The target is the divalent-cation tolerance protein CutA from Aphanocapsa feldmannii.

Target sequence: MVPLKLVLTTEGSAEAADTLARHLLRRRLVACASLVPCVSLYHWKGELRRDQEVQLQLKTTAEGLAALLAAITELHGYDLPALEVLDVDAAAAFGAWVVAESQPASS

Starting nanobody, numbered sequentially along the chain rather than by an antibody scheme: QVQLQESGGGLVQPGGSLRLSCAASGSTFSNYWIGWYRQAPGKQREQVATIFKRGHTDYADSVKGRFTISRDNAKNTVYLQMNSLKPEDTAVYYCNALLSARGEPGETSWGQGTQVTVSS

In silico complex, binder last:
């Protein structure tokens, strides 16, 4: 098993999620971005919200995690974006692929 | 809702340059992510470039190094400087605005497009 990081964040539309995901992939901060439509219920500024959103499930390594979190913080439009980090173990071949694809190139 | 108007398209020879403009009205777009997309006949619309609200930029591999996106928030305008144009850059170019703000509906606005033709 190969240890990886799974990072979750949420955008307000499929288009915004797709735009953010493509940027992170091009920077090689993530190996994979899965975009999952969801409905979020929460209180915000005194109002109970029910919003259609898209969760980004981002796969990276412990080595790339800090750069990824910094990038999401800089790019995301929300004042308070969701940023959750899960430790996951991946099967050897998939994990090796994630490691190879999550090594940011010099630009 | 923000309204977008593209300009600057036209016919140019290979190796030439064009500068596209996308002017916003009806709202300030400083809180929007602005993108340029293009669609050639018979193809899917594809992302060309995006500028995020804090100024970070993103480019499709096919245009990286040749195209530059920039924004002037004081003028509510985004530019796409297109250099070293190739016949495969021929398409209708669309400006797009994406709102990313918690507690706001995900808003997407598109311009009507401007034709770019690269031909001898």

All structures here are computed rather than measured, as is every verdict on whether a substitution strengthens, weakens or maintains binding.

## Variant 1: H56F

In the nanobody's CDR2, His56 lies against the target's Glu74 and Leu75 and hydrogen-bonds to Glu74. What happens with a purely hydrocarbon ring in its place?

Result: Predicted affinity is lower, and the starting design remains the current lead. Phe56 touches the same residues but cannot form the hydrogen bond. The acidic Glu74 probably prefers a polar neighbor.

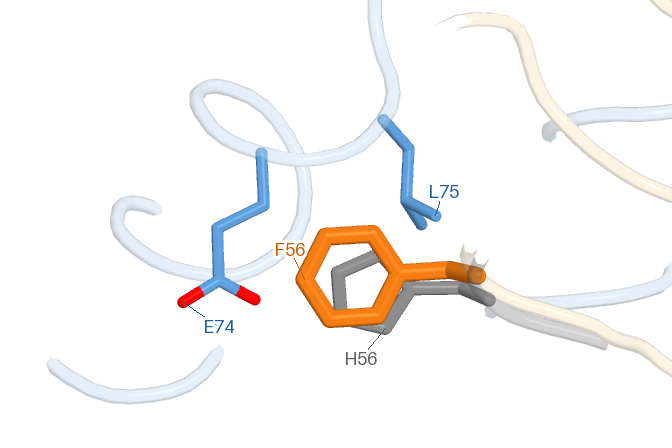
H56F beside target Glu74 and Leu75, with the old side chain in gray, the new one in orange and target residues in blue. Dashes in these pictures mark polar contacts in a single prediction; the text follows the consensus of the predictions, so the two can differ.

## Variant 2: Y59F

Tyr59, also in CDR2, hydrogen-bonds through its backbone to the target's Arg26. Does removing its hydroxyl matter?

Result: The substitution is predicted to be tolerated, though it is not carried forward. Phe59 makes the same backbone bond, which needs no help from the hydroxyl.

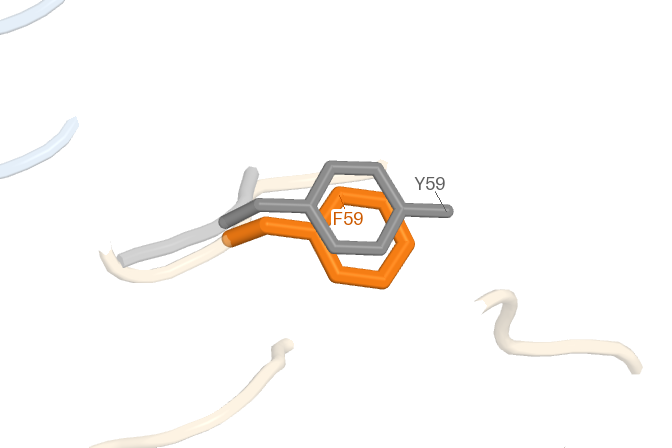
Y59F, with no target residue near enough to be drawn.

## Variant 3: F52T

The ring of CDR2's Phe52 rests on Thr19, His23 and Leu75, all in target helices. How does a small, polar threonine compare?

Result: The predicted loss is large. No reliable model of the complex emerges, so the new contacts cannot be described. Threonine is presumably too short to cover the surface that the ring spans.

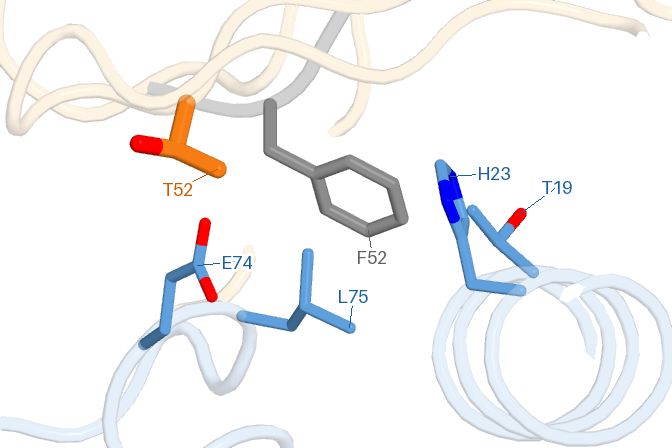
F52T with target Thr19, His23, Glu74 and Leu75.

## Variant 4: G103W

Gly103 in CDR3 has no side chain, but its backbone hydrogen-bonds to Arg49 on a target strand. What does a bulky tryptophan do here?

Result: This variant is expected to be a weaker binder. Trp103 reaches the target's Tyr42 and Trp44, and binder Trp33 gains a hydrogen bond to the backbone of target Leu75. However, the Arg49 bond disappears, and binder Arg102 loses its contact with Trp44 and its bond to the target's Leu80 backbone. The new ring seems to compete with its own neighbor.

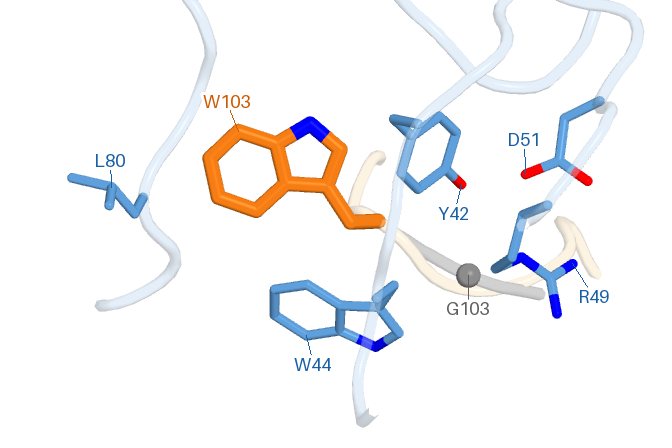
G103W with target Tyr42, Trp44, Arg49, Asp51 and Leu80.

## Variant 5: G106L

Further along CDR3, Gly106 only grazes Gly12 and Ser13 in a target loop. How does the design respond to leucine?

Result: Predicted affinity decreases. Leu106 settles against Ser13, but binder Gly103 no longer bonds to target Arg49. Replacing a flexible glycine may alter the loop's shape, with costs a few residues away.

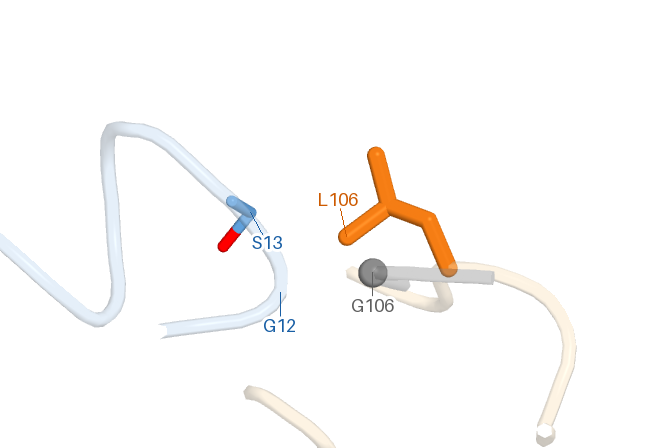
G106L beside target Gly12 and Ser13.

## Variant 6: T108N

Thr108 of CDR3 makes only faint contact with Glu15 on a target helix. What changes with asparagine, whose amide reaches a little further?

Result: Predicted affinity is about the same, so the lead stands. Asn108 lies against Glu15 and hydrogen-bonds to it. Meanwhile, binder Thr50 loses touch with target Thr19, and binder Arg102 gives up its bond to the Leu80 backbone. The gains and losses may simply cancel.

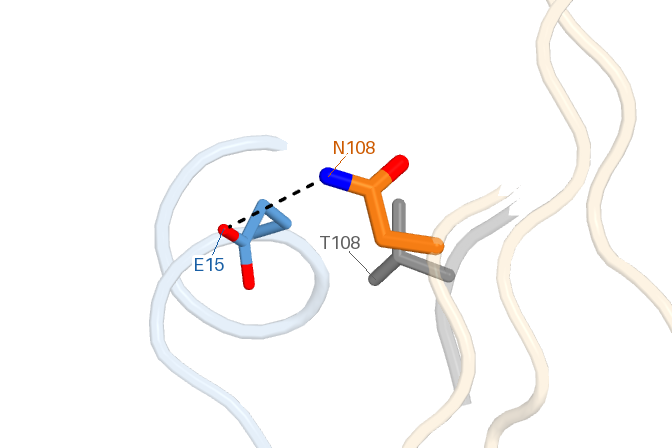
T108N beside target Glu15.

## Variant 7: A101F

Ala101 in CDR3 sits at the fringe of the target loop carrying Gly77 and Tyr78, scarcely touching either. Does a phenylalanine make a difference?

Result: There is no clear change in predicted affinity, and the variant is set aside. Phe101 merely brushes Tyr78 and Asp79, so the ring apparently finds no pocket to fill.

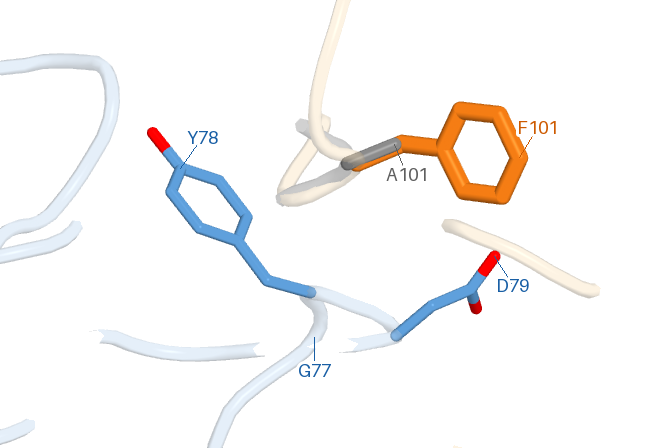
A101F with target Gly77, Tyr78 and Asp79.

## Variant 8: G103V

Back at Gly103, the lead has its backbone bond to target Arg49. How does valine, much smaller than tryptophan, fare?

Result: The substitution is predicted to be damaging. Val103 touches target Trp44, but the Arg49 bond is again missing. Binder Leu98 picks up target Ala16, while binder Trp33 and Thr50 lose contact with Glu11 and Thr19, respectively. Even a modest side chain may disturb a backbone shape that glycine adopts easily.

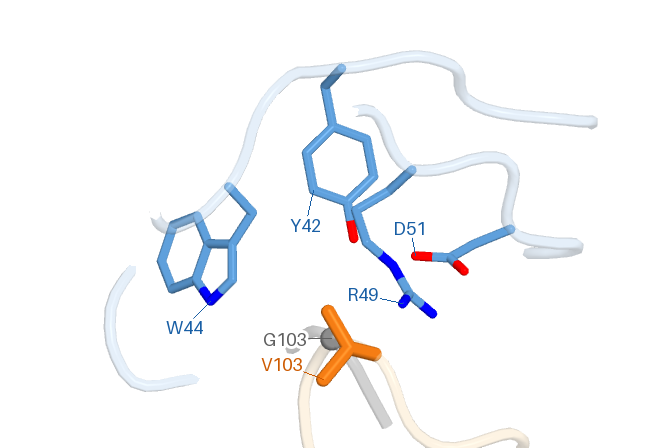
G103V with target Tyr42, Trp44, Arg49 and Asp51.

## Variant 9: D58T

CDR2's Asp58 nestles against the target's His23 and Arg26, with a hydrogen bond to the histidine and a salt bridge to the arginine. What is the effect of an uncharged threonine?

Result: A loss of affinity is predicted. Thr58 keeps the interactions with His23 but none with Arg26, and binder Thr50 slips off target Thr19. The missing charge pair is the likeliest cause.

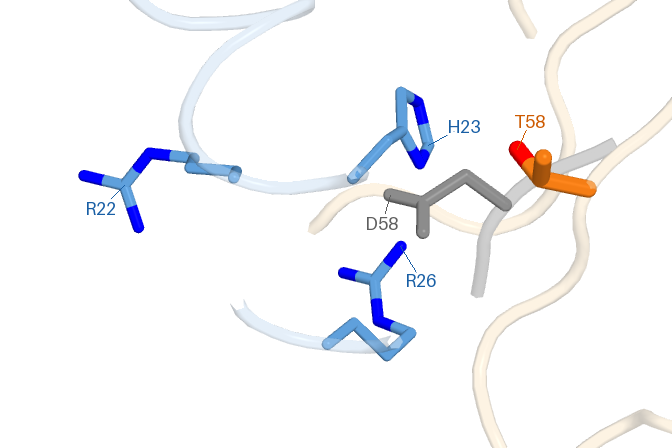
D58T with target Arg22, His23 and Arg26.

## Variant 10: A101L

Ala101 still only skims the target's Gly77 and Tyr78. What about leucine, which is branched and nonaromatic?

Result: Predicted affinity is higher, and A101L becomes the current lead. Leu101 itself has little more contact than alanine did. Instead, binder Trp33 now meets target Gly77, and binder Lys53 and Arg54 form salt bridges with Asp79. Leucine may subtly change how the nanobody sits against this loop, though the contacts do not show why it would do so when phenylalanine does not.

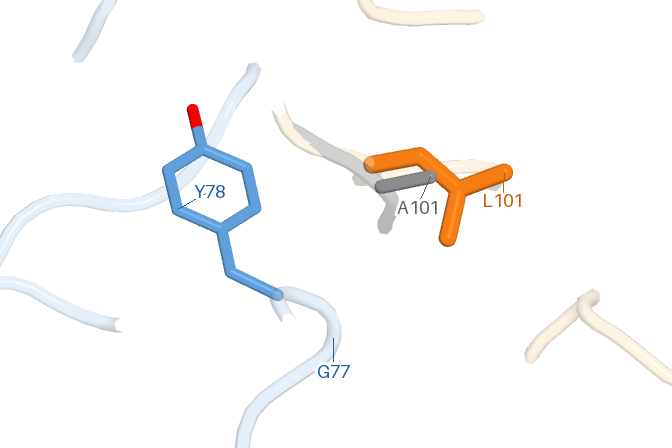
A101L beside target Gly77 and Tyr78.

## Variant 11: L98G

In the lead, which now carries A101L, CDR3's Leu98 leans on the target's Glu15. What follows from removing its side chain altogether?

Result: Predicted affinity is essentially unchanged, and the lead keeps its leucine. Gly98 has no consistent contact with the target. Binder Trp33 takes over at Glu15 while leaving Glu11, Thr19 and Leu20, and binder Ser100 bonds to the Gly77 backbone. This rearrangement may make up for the missing side chain.

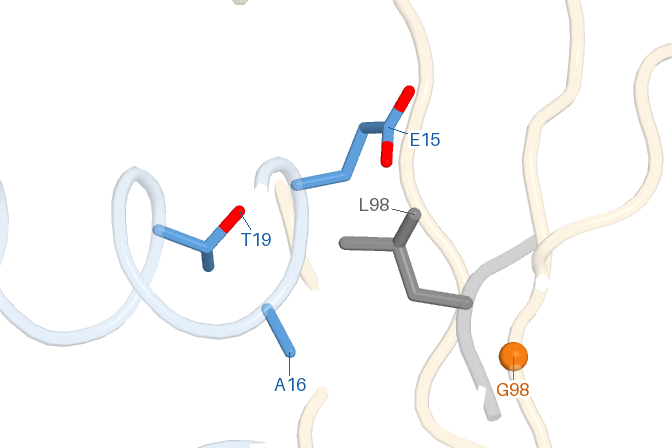
L98G with target Glu15, Ala16 and Thr19.

## Variant 12: R102F

Arg102 extends from CDR3 into an aromatic cluster on the target: Tyr42, Trp44 and Tyr78. How does an aromatic side chain compare there?

Result: The variant is expected to bind more weakly. Phe102 touches the same rings, but the salt bridge from binder Lys53 to Asp79 is lost, and binder Ser100 trades its bond to the Gly12 backbone for one to Gly77. Aromatic faces attract positive charge, so arginine may offer cation–π interactions that phenylalanine cannot.

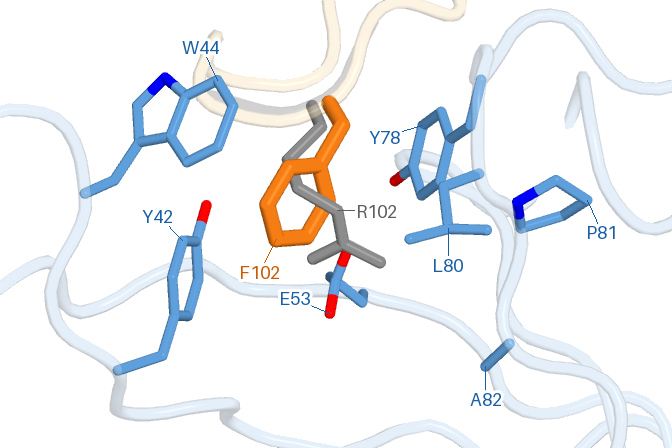
R102F with nearby target residues, including Tyr42, Trp44 and Tyr78.

## Variant 13: S100R

In the lead, CDR3's Ser100 hydrogen-bonds to the target's Glu11 and to the backbone of Gly12. What happens when a long, positive arginine faces that glutamate?

Result: Predicted affinity decreases. Arg100 forms a salt bridge with Glu11 but no bond to Gly12. Binder Trp33 loses Glu11 and Gly77 while bonding to the Leu75 backbone, and binder Arg54 exchanges its bond to the Glu74 backbone for packing and a salt bridge with that residue. The site may be too cramped for arginine, despite the matching charge.

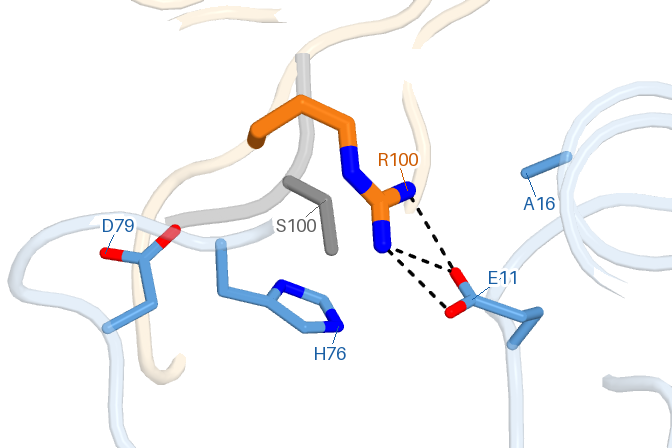
S100R, with the old binder overlaid on the new pose, beside target Glu11, Ala16, His76 and Asp79.

## Variant 14: R102I

Arg102 remains among the target's Tyr42, Trp44 and Tyr78. How does a compact, hydrophobic isoleucine do in that cluster?

Result: It is predicted to be damaging. Ile102 contacts the same aromatics, while binder Arg54 loses its bond to the target's Glu74 backbone. As with phenylalanine, touching the rings appears insufficient, which points to arginine's charge or reach.

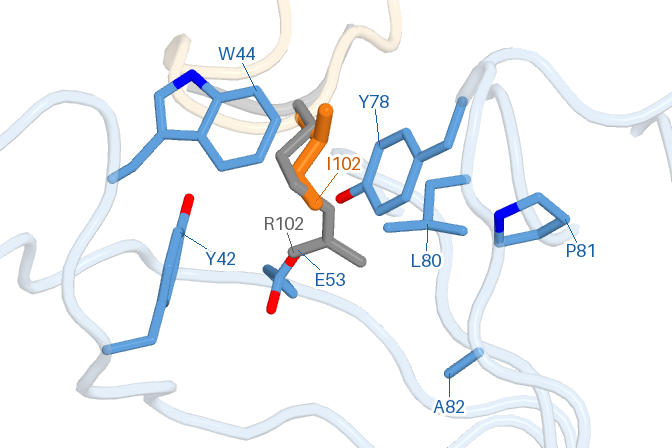
R102I with nearby target residues, including Tyr42, Trp44 and Tyr78.

## Variant 15: G103Q

Gly103 still bonds through its backbone to target Arg49. What does a flexible, polar glutamine bring?

Result: Predicted affinity is lower. Gln103 rests on target Trp44 and lacks the Arg49 bond. Binder Gly106 takes up a backbone bond with Gly12 as Ser100 loses its own, and binder Tyr59 lets go of Arg26. Large, small and polar side chains have each cost the Arg49 bond, suggesting that the loop needs glycine here.

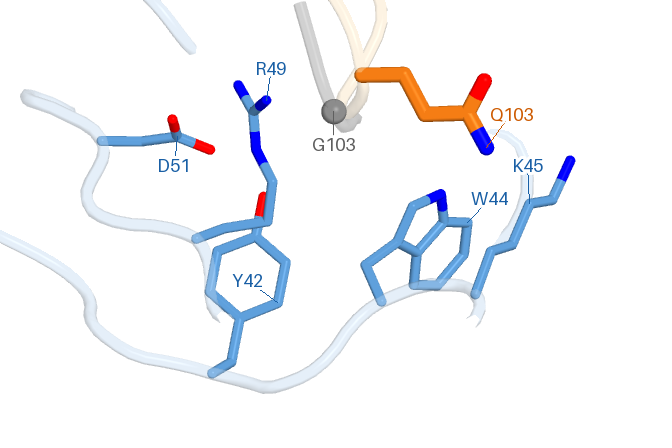
G103Q with target Tyr42, Trp44, Lys45, Arg49 and Asp51.

## Variant 16: S100N

Ser100 links the lead to the target's Glu11 and the Gly12 backbone. What is the effect of asparagine, also neutral and polar but somewhat larger?

Result: A weaker binder is predicted. Asn100 keeps the Glu11 bond and touches Gly77 and Tyr78, but it misses Gly12, and binder Arg54 loses its salt bridge to Asp79. Together with the arginine variant, this suggests that serine's small size matters.

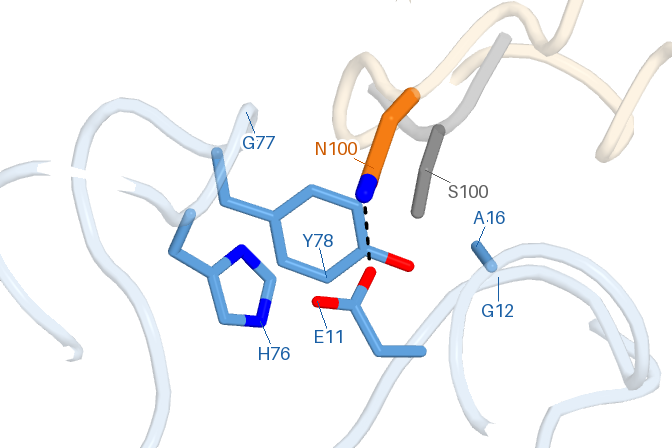
S100N with target Glu11, Gly12, Ala16, His76, Gly77 and Tyr78.

## Variant 17: Y59E

Tyr59 meets the target's Arg26 through a backbone hydrogen bond. Does a negative charge at this position change things?

Result: The substitution is predicted to be tolerated, and the lead stays as it is. Glu59 hardly contacts Arg26, forming neither a salt bridge nor the backbone bond. Position 59 therefore seems to contribute little.

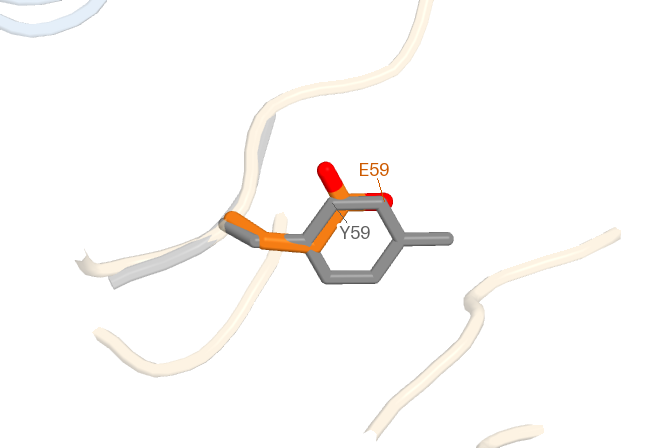
Y59E, with no target residue within drawing range.

## Variant 18: H56T

In the current lead, His56 still lies against the target's Glu74 and Leu75, though without the hydrogen bond it made in the starting design. How does threonine compare?

Result: Predicted affinity increases, and H56T joins A101L in the lead. Thr56 hydrogen-bonds to Glu74 and stays in contact with Leu75. Binder Arg54 now also presses against Glu74, while Tyr59 loses its backbone bond to Arg26. Threonine plausibly offers a hydroxyl to the acid and a methyl to the leucine, whereas phenylalanine supplied only nonpolar surface.

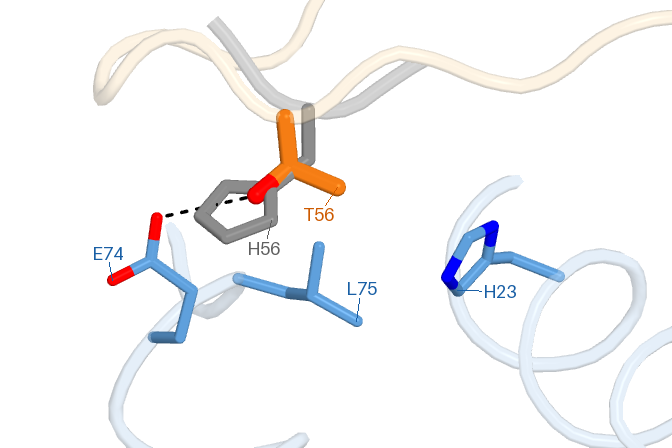
H56T with target His23, Glu74 and Leu75.

## What the target wants

The best design overall carries H56T+A101L. It is expected to be a stronger binder than the starting nanobody, and its interface is modelled with confidence.

Final sequence: QVQLQESGGGLVQPGGSLRLSCAASGSTFSNYWIGWYRQAPGKQREQVATIFKRGTTDYADSVKGRFTISRDNAKNTVYLQMNSLKPEDTAVYYCNALLSLRGEPGETSWGQGTQVTVSS

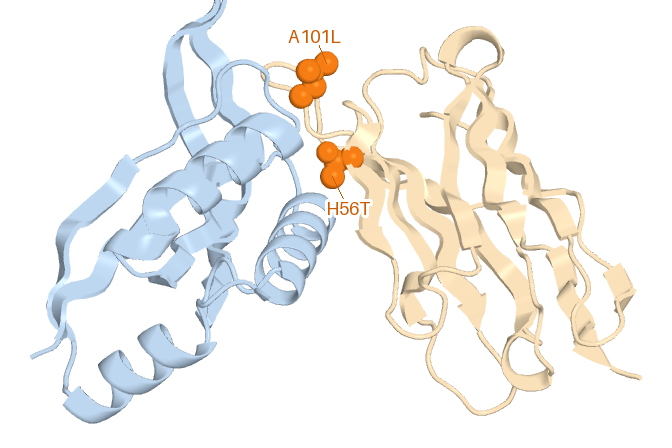
The final complex, with the target in pale blue, the binder in pale orange and the side chains that differ from the start as orange spheres.

On the target's helices, the predictions favor broad rings bordered by polar partners. Binder Phe52 covers Thr19, His23 and Leu75, and shrinking it to threonine gives the largest predicted loss. Trp33 in CDR1 spreads from Glu11 and Ala16 across to His76 and Gly77, though it was never substituted. Around them, position 58 favors an acid facing Arg26, and position 56 a small hydrogen-bond donor facing Glu74. Lys53 and Arg54, also untested, supply positive charge to the target's Asp79.

In CDR3, the predictions favor a small serine at 100 beside target Glu11 and Gly12, arginine at 102 among the target's aromatics, and glycine at 103 and 106, which keeps the backbone bond to Arg49. Leucine at 101 appears to help indirectly. Binder positions 59, 98 and 108 accept the substitutions tried with little predicted effect.

The predictions argue against adding bulk at 100, 103 or 106, neutralizing Asp58, and putting hydrophobic side chains in place of the polar ones at 56 and 102. On this surface, a new contact is worth judging by the existing ones it displaces.